Student: The target is a CheW-like domain-containing protein from Methanomicrobia, possibly just one domain of it. What is its binding site like?

Tutor: It is a largely hydrophobic surface of strands, loops and helical segments, bordered by charged side chains. All structures and binding changes here are computed, not measured, with each outcome reflecting how a structure prediction model scores that variant's interface.

Student: The target sequence is: MSGERTVTDAEETKPYVIFRLGDGEFGVDVMNIKEIAKITTITRVPHSADFIEGVTNHRGSLVTVINLRKRFGLEHKEIDADSRIIIAEFEDNPVGILVDAAEVLMISVTDIDATAKNVTAGIFKEYQMGVGKIESRQIILLDLKQVLAKEEG

The starting design, a 93-residue minibinder, is: NRRRREEIEFMNQYLRPLAVIATLIVSDAFRKVRSGVSDEERREIYEKLREFLEEYREIYRRFFEENEDEEISELTRRLYRKLRRLLALLRSR

A model of the two together, with the target as the first chain:
């Protein structure tokens, strides 16, 4: 049937780590993510900022854990069974990011609008790389390195 | 002096995450200041940073004098450069 659309994009999917913060869903390129880990004991570090949850032992190494809700002034949420720590790289060192939920999702490039600017709480606008729309889900794609630390103010 | 070696090894386990924490705090301060903050918020950021620097400076001085790990030394130098840039930004209104 020559009239049928030729779909060459079945193999043009890219993996994203999708995480939830409140009612928002966010995606980051898996290239900077080492692992999605379950919550383990986080030990507080005296005199650190509120958004620093502390340090946790991950595979024999101490990893700093940050709370993105606190860093960006979102409402507080207690850690629960769905909570996860996303292990990412920050300036050649691992850092954990506490999120409400996390999963890995393959997103077709045809489902990504790289030119879209979603209206978020404004605090993520400068980090947006696009919007992924999968079924009824709207996923804000972020540049994680910029989220963690904008170099050179 | 097995006890001293164990103490140094224990402290080194914490130096890397402490340097990461300091860097994250400084980076967050950069973000806030560049987003346009009030004079009151600017003073609060400076005071909190000063309090943290006093605490971290003591830890840095002790560990730097007793620490031979090159990775930790590099992390500390990198942090020091970021701190100086932030302080300059806080003074330039």

How do they meet?

Tutor: Mainly through the binder's first helix. Its I21 and L24 rest on a patch that includes target V45, F51, I52 and F90, while its D28 pairs with target R71. Helix 2 reaches target H47, and helix 3 reaches target E91.

Student: What does the substitution T23M do?

Tutor: Predicted affinity rises, and this candidate becomes the incumbent, the design that edits build on. In helix 1, threonine touches target F90; the longer methionine spans F90 and E91. Binder R78 and K82 also engage target E91 more, which may help, although binder Y14 and R16 lose contacts.

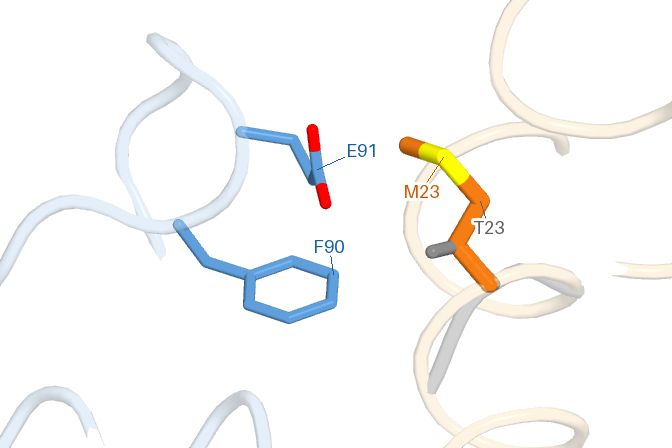
T23M beside target F90 and E91, with the old side chain gray, the new one orange and target residues blue. Each close-up shows one of several predicted models, with close polar atoms joined by dashes; the description keeps to bonds found in a majority of the models.

Student: How about S27M+R34K+F52W+K82L?

Tutor: That candidate is a far poorer predicted binder. Binder M27 settles against target F90 and A149, and binder K34 against target E152. But K82L removes salt bridges to target E91 and E152, and F52W largely gives up helix 2's packing on target V45, H47 and S48. Either loss could matter.

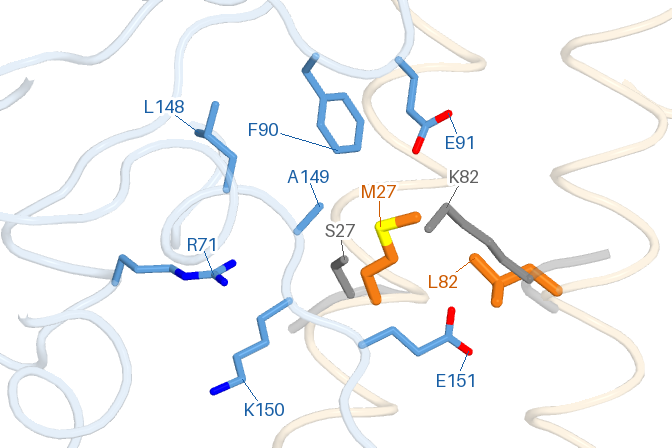
S27M and K82L with target residues including F90, E91 and A149.

Student: What happens with P17Q?

Tutor: It is superior by the score and is carried forward. Proline already touches target V55 and makes a backbone hydrogen bond to T64. Glutamine extends along that target strand, adding contact with L62 and V63 and bonding to the backbone of L62 and T64. Binder Q13 now engages target L62 too. The benefit could come from these contacts or simply from relieving helix 1 of a proline.

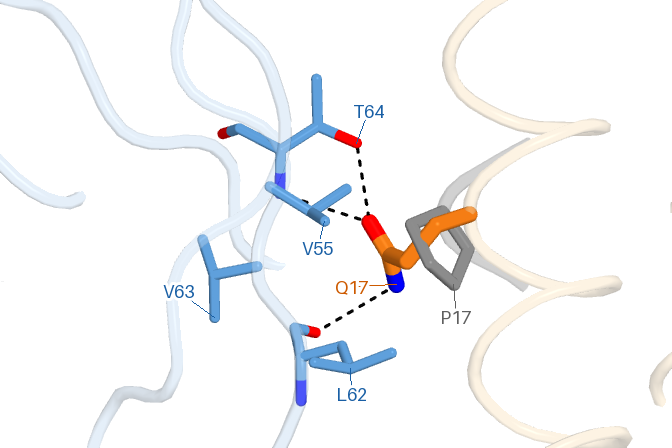
P17Q with target V55, L62, V63 and T64.

Student: And I21N?

Tutor: Predicted affinity falls, so I21 stays. Isoleucine fits against target V45, I52 and T64. Asparagine keeps I52 and hydrogen-bonds to target S48 and T64, but loses V45. The new bonds apparently cannot make up for the lost hydrophobic packing.

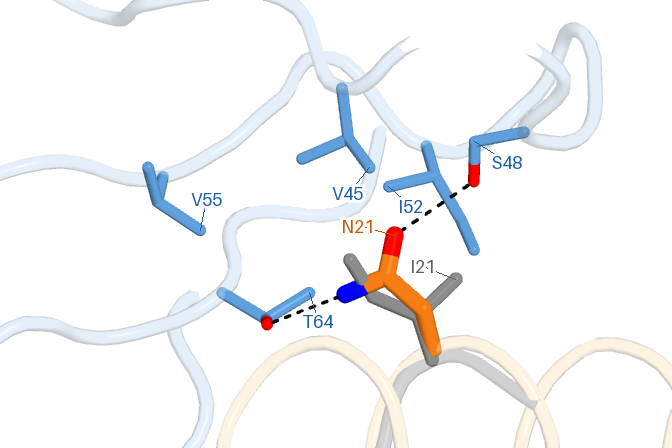
I21N among target V45, S48, I52 and T64.

Student: What comes of Q17I+L24Y+I25Y+F30N?

Tutor: It is expected to be a much weaker binder. In the incumbent, these helix 1 positions touch the target's L62 strand, its F51 patch, A49 and E152, respectively. The candidate cannot be placed reliably on the target, so contacts cannot tell us which substitution is responsible.

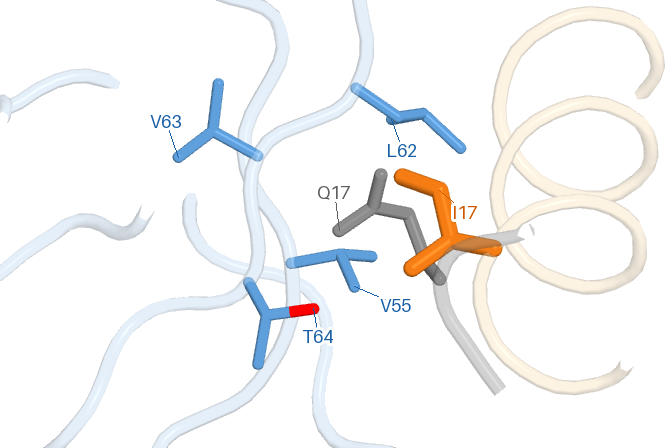
Q17I with target V55, L62, V63 and T64.

Student: What about reversing a charge with R85E?

Tutor: Predicted affinity is about level, and the incumbent stays. This helix 3 position trades a salt bridge with target E152 for a like charge near target E151. That sounds unfavorable, but perhaps this end of the target is flexible and solvated enough to tolerate it.

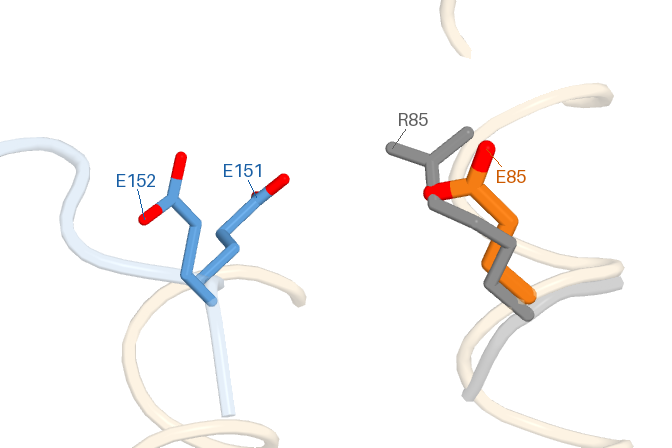
R85E near target E151 and E152.

Student: How does Q17A+F30L+F52Y+E68P fare?

Tutor: It is comparable by the score and is not kept. Of glutamine's contacts, alanine retains only a backbone hydrogen bond to target T64. F30L shifts from target E152 to E151, F52Y loses target V45, and E68P lies in a loop without lasting target contact. Unless the other substitutions compensate, this suggests that removing proline matters more at binder position 17 than adding glutamine.

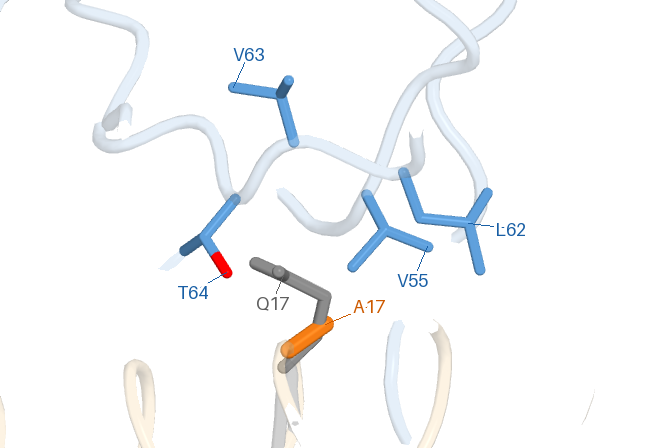
Q17A beside target V55, L62, V63 and T64.

Student: And S35R alone?

Tutor: Expected binding hardly changes, so the incumbent holds. Neither serine nor arginine at this helix 1 position makes a persistent contact with the target here.

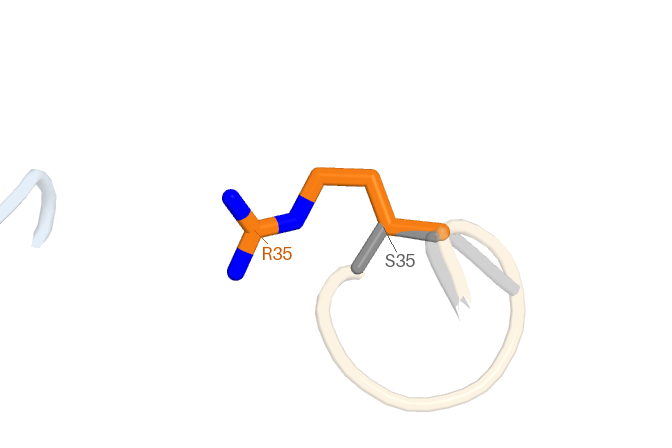
S35R, with no target residue near enough to be drawn.

Student: What does L75A do?

Tutor: It gives a poorer predicted binder and is dropped. Leucine in helix 3 only grazes target N93, and alanine has no stable contact, so direct packing explains little. However, binder R78 loses its hydrogen bond and salt bridge to target E91, even as binder V20 and S27 gain contacts. The leucine may help position helix 3.

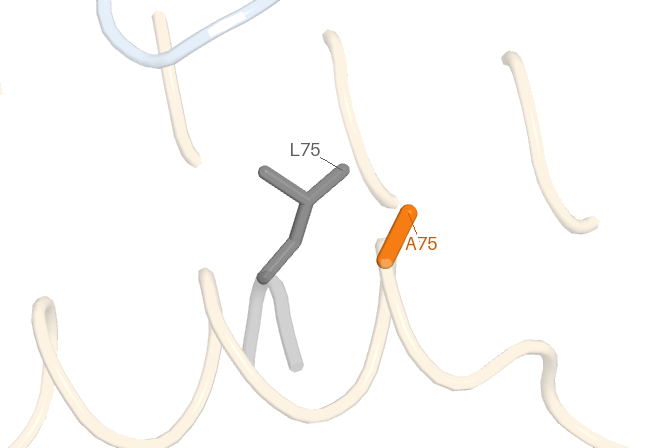
L75A, with the old binder laid onto the new pose and no target residue close enough to draw.

Student: What about Q13N+V20H+E55H+R78M?

Tutor: This candidate is inferior by the score. Q13N shortens the side chain and loses the hydrogen bond to target L62, while R78M gives up salt bridges with target E91 and D92. Binder H20 still touches target N93, and binder H55 gains packing on target P46 and H47. The lost polar contacts are plausible causes, though none is isolated.

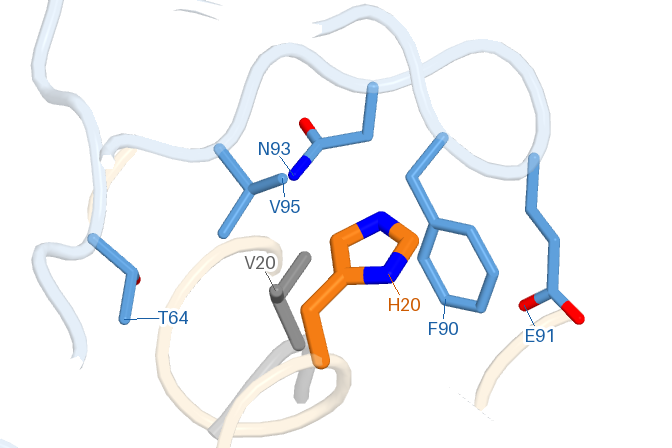
V20H with target residues including F90, N93 and V95.

Student: How does I21K compare?

Tutor: Predicted affinity falls sharply. Isoleucine's fit against target V45, I52 and T64 gives way to a complex with no dependable arrangement. Burying a charge there would probably be costly, and together with I21N this suggests that the position needs a nonpolar side chain.

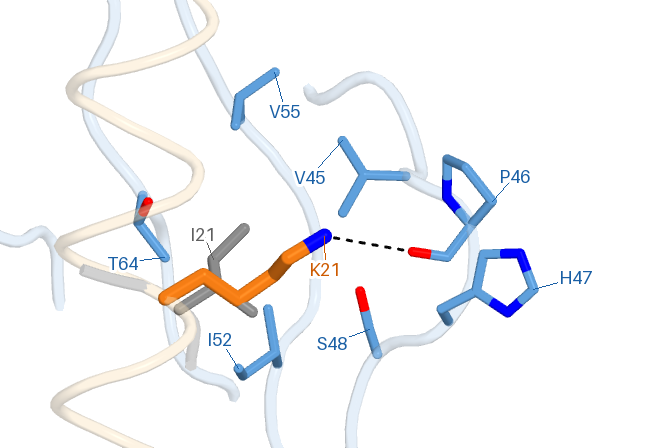
I21K with target residues including V45, I52 and T64.

Student: And S27N?

Tutor: It is about as good a predicted binder as the incumbent, which stays. In helix 1, serine's hydrogen bond to the backbone of target L148 is replaced by asparagine resting on target A149, seemingly an even exchange.

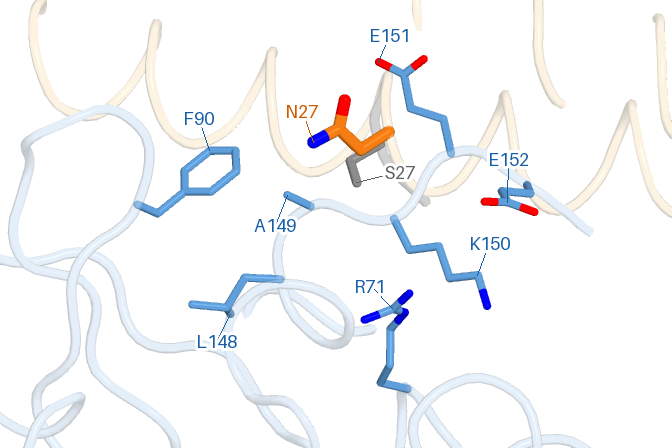
S27N near target residues including L148, A149 and K150.

Student: What does R16M change?

Tutor: Very little by the score, and it is not adopted. Both side chains merely brush target N93 from helix 1, so the arginine's charge seems to contribute little here.

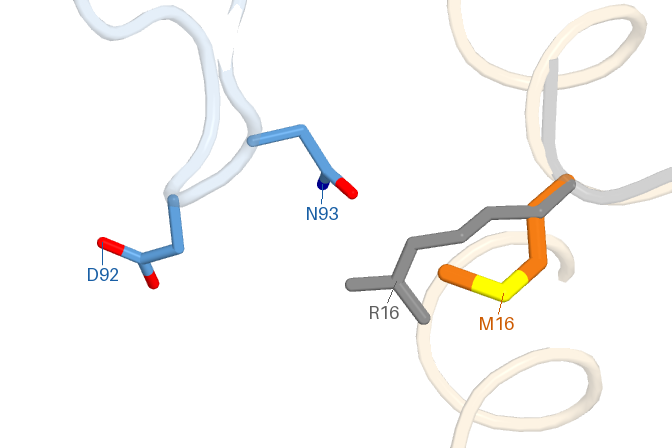
R16M beside target D92 and N93.

Student: What happens with I21P+R34Y+F52Y+R78K?

Tutor: The candidate is far inferior by the score. Binder K78 keeps the salt bridges to target E91 and D92, and binder Y34 lies along the target's tail. Both I21P and F52Y lose target V45, however, and binder Q13 and Q17 lose their hydrogen bonds to target L62. Proline may distort helix 1, though it is not tested alone.

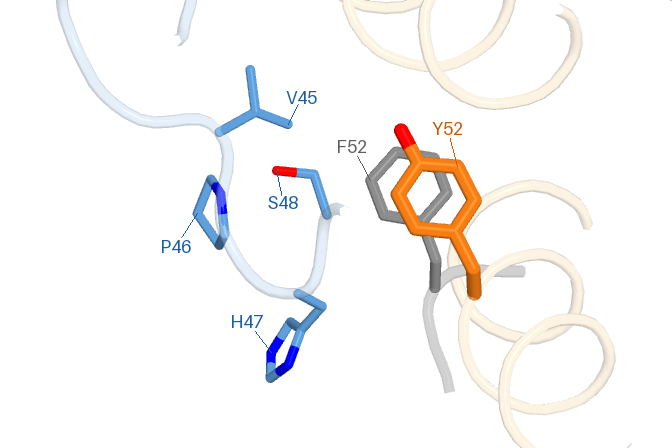
F52Y with target V45, P46, H47 and S48.

Student: And F10Y+V20F+M23R+F30L?

Tutor: This is expected to be a weaker binder. F10Y keeps target L62, V20F reaches target T64, F90 and V95, and F30L nearly leaves target E152. M23R exchanges packing on target F90 for salt bridges to E91 and E151, and binder L24 also loses F90. Disturbed packing around that ring may outweigh the new charge pairs.

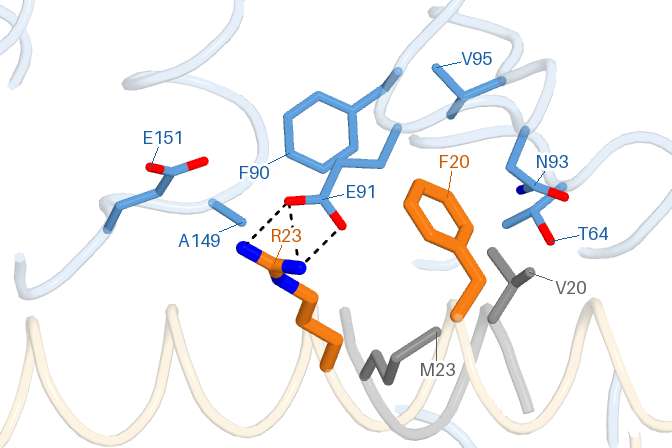
V20F and M23R with target residues including F90, E91, V95 and E151.

Student: How about I25M+S35R+E55D+L83Y?

Tutor: It is a better predicted binder and becomes the incumbent. I25M extends packing from target A49 to S48 as well. E55D turns a glancing contact with target H47 into a hydrogen bond, and S35R now forms a salt bridge with target E126. Binder position 83 has no lasting target contact either way. S35R alone is neutral, so the gain presumably needs another substitution or the combination.

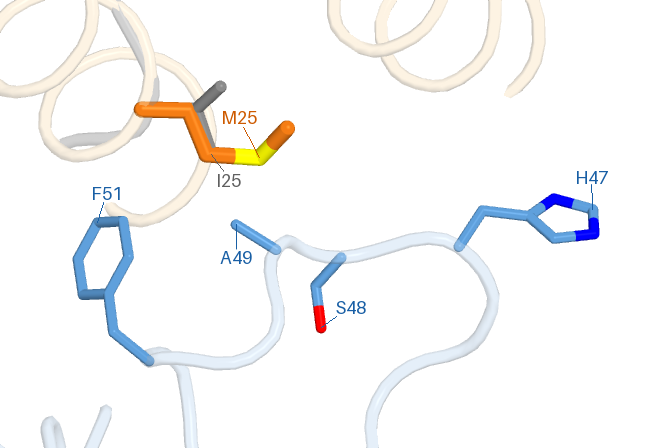
I25M beside target H47, S48, A49 and F51.

Student: What does L18H+L24Y+F52V+L75F do?

Tutor: Predicted affinity falls steeply, and the incumbent stands. L24Y leaves target I52 and V95 for contacts that include hydrogen bonds to target R71 and V147, while binder R31 loses its hold on target R71 and F72. F52V loses target V45 and only skims H47 and S48. Binder H18 and F75 do gain packing, on target V45 and E91 respectively. Tyrosine may be too bulky and valine too small, but their effects cannot be separated.

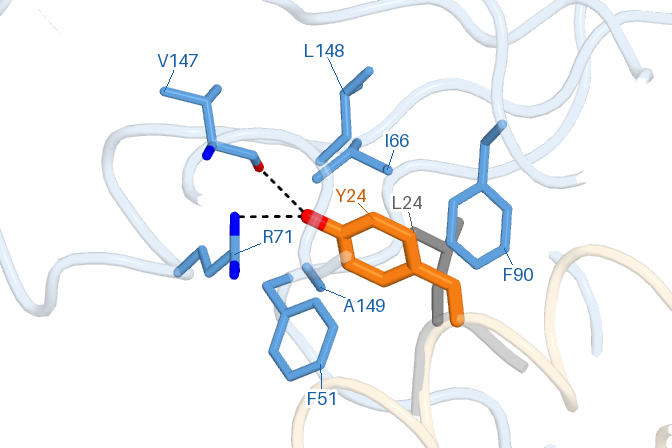
L24Y among target residues including F51, R71, F90 and V147.

Student: And S27N on this incumbent?

Tutor: Predicted affinity is again essentially unchanged, so serine stays. Asparagine touches target A149 and bonds to its backbone instead of that of target L148. Binder R16 and V20 gain contacts while binder R78 and K82 lose some, which may balance out.

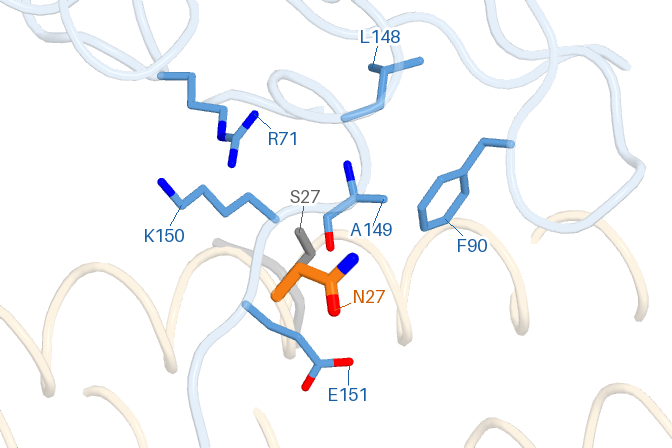
S27N with target residues including F90, L148 and A149.

Student: Which design comes out best overall?

Tutor: The one carrying P17Q+T23M+I25M+S35R+E55D+L83Y. It is a far better predicted binder than the start, with a confidently modelled interface. Its sequence is: NRRRREEIEFMNQYLRQLAVIAMLMVSDAFRKVRRGVSDEERREIYEKLREFLEDYREIYRRFFEENEDEEISELTRRLYRKYRRLLALLRSR

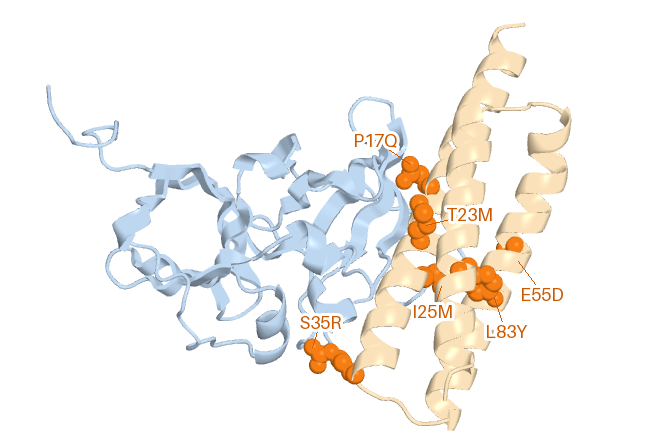
The final complex, with the target pale blue, the binder pale orange and side chains that differ from the start as orange spheres.

Student: So what does this target want from a binder?

Tutor: The predictions favor a nonpolar face on helix 1: isoleucine at binder position 21 against target V45 and I52, methionine at 23 against target F90, and leucine at 24 against target F51, I52 and F90. At binder position 17, beside the target's L62 strand, they prefer glutamine to proline, though alanine may serve.

Around that core, the favored design has binder F52 and D55 at the target's H47 loop, M25 at target S48 and A49, and positive R78 and K82 at target E91, with binder L75 perhaps supporting them. Most of that evidence, like that for binder L24, comes from combined substitutions. Binder positions 16, 27 and 85 tolerate the single changes tried.

The predictions argue against a polar or charged residue at binder position 21 and against trimming L75 to alanine. Less certainly, they disfavor proline within helix 1, tyrosine at 24, and stripping the positive charges that face target E91.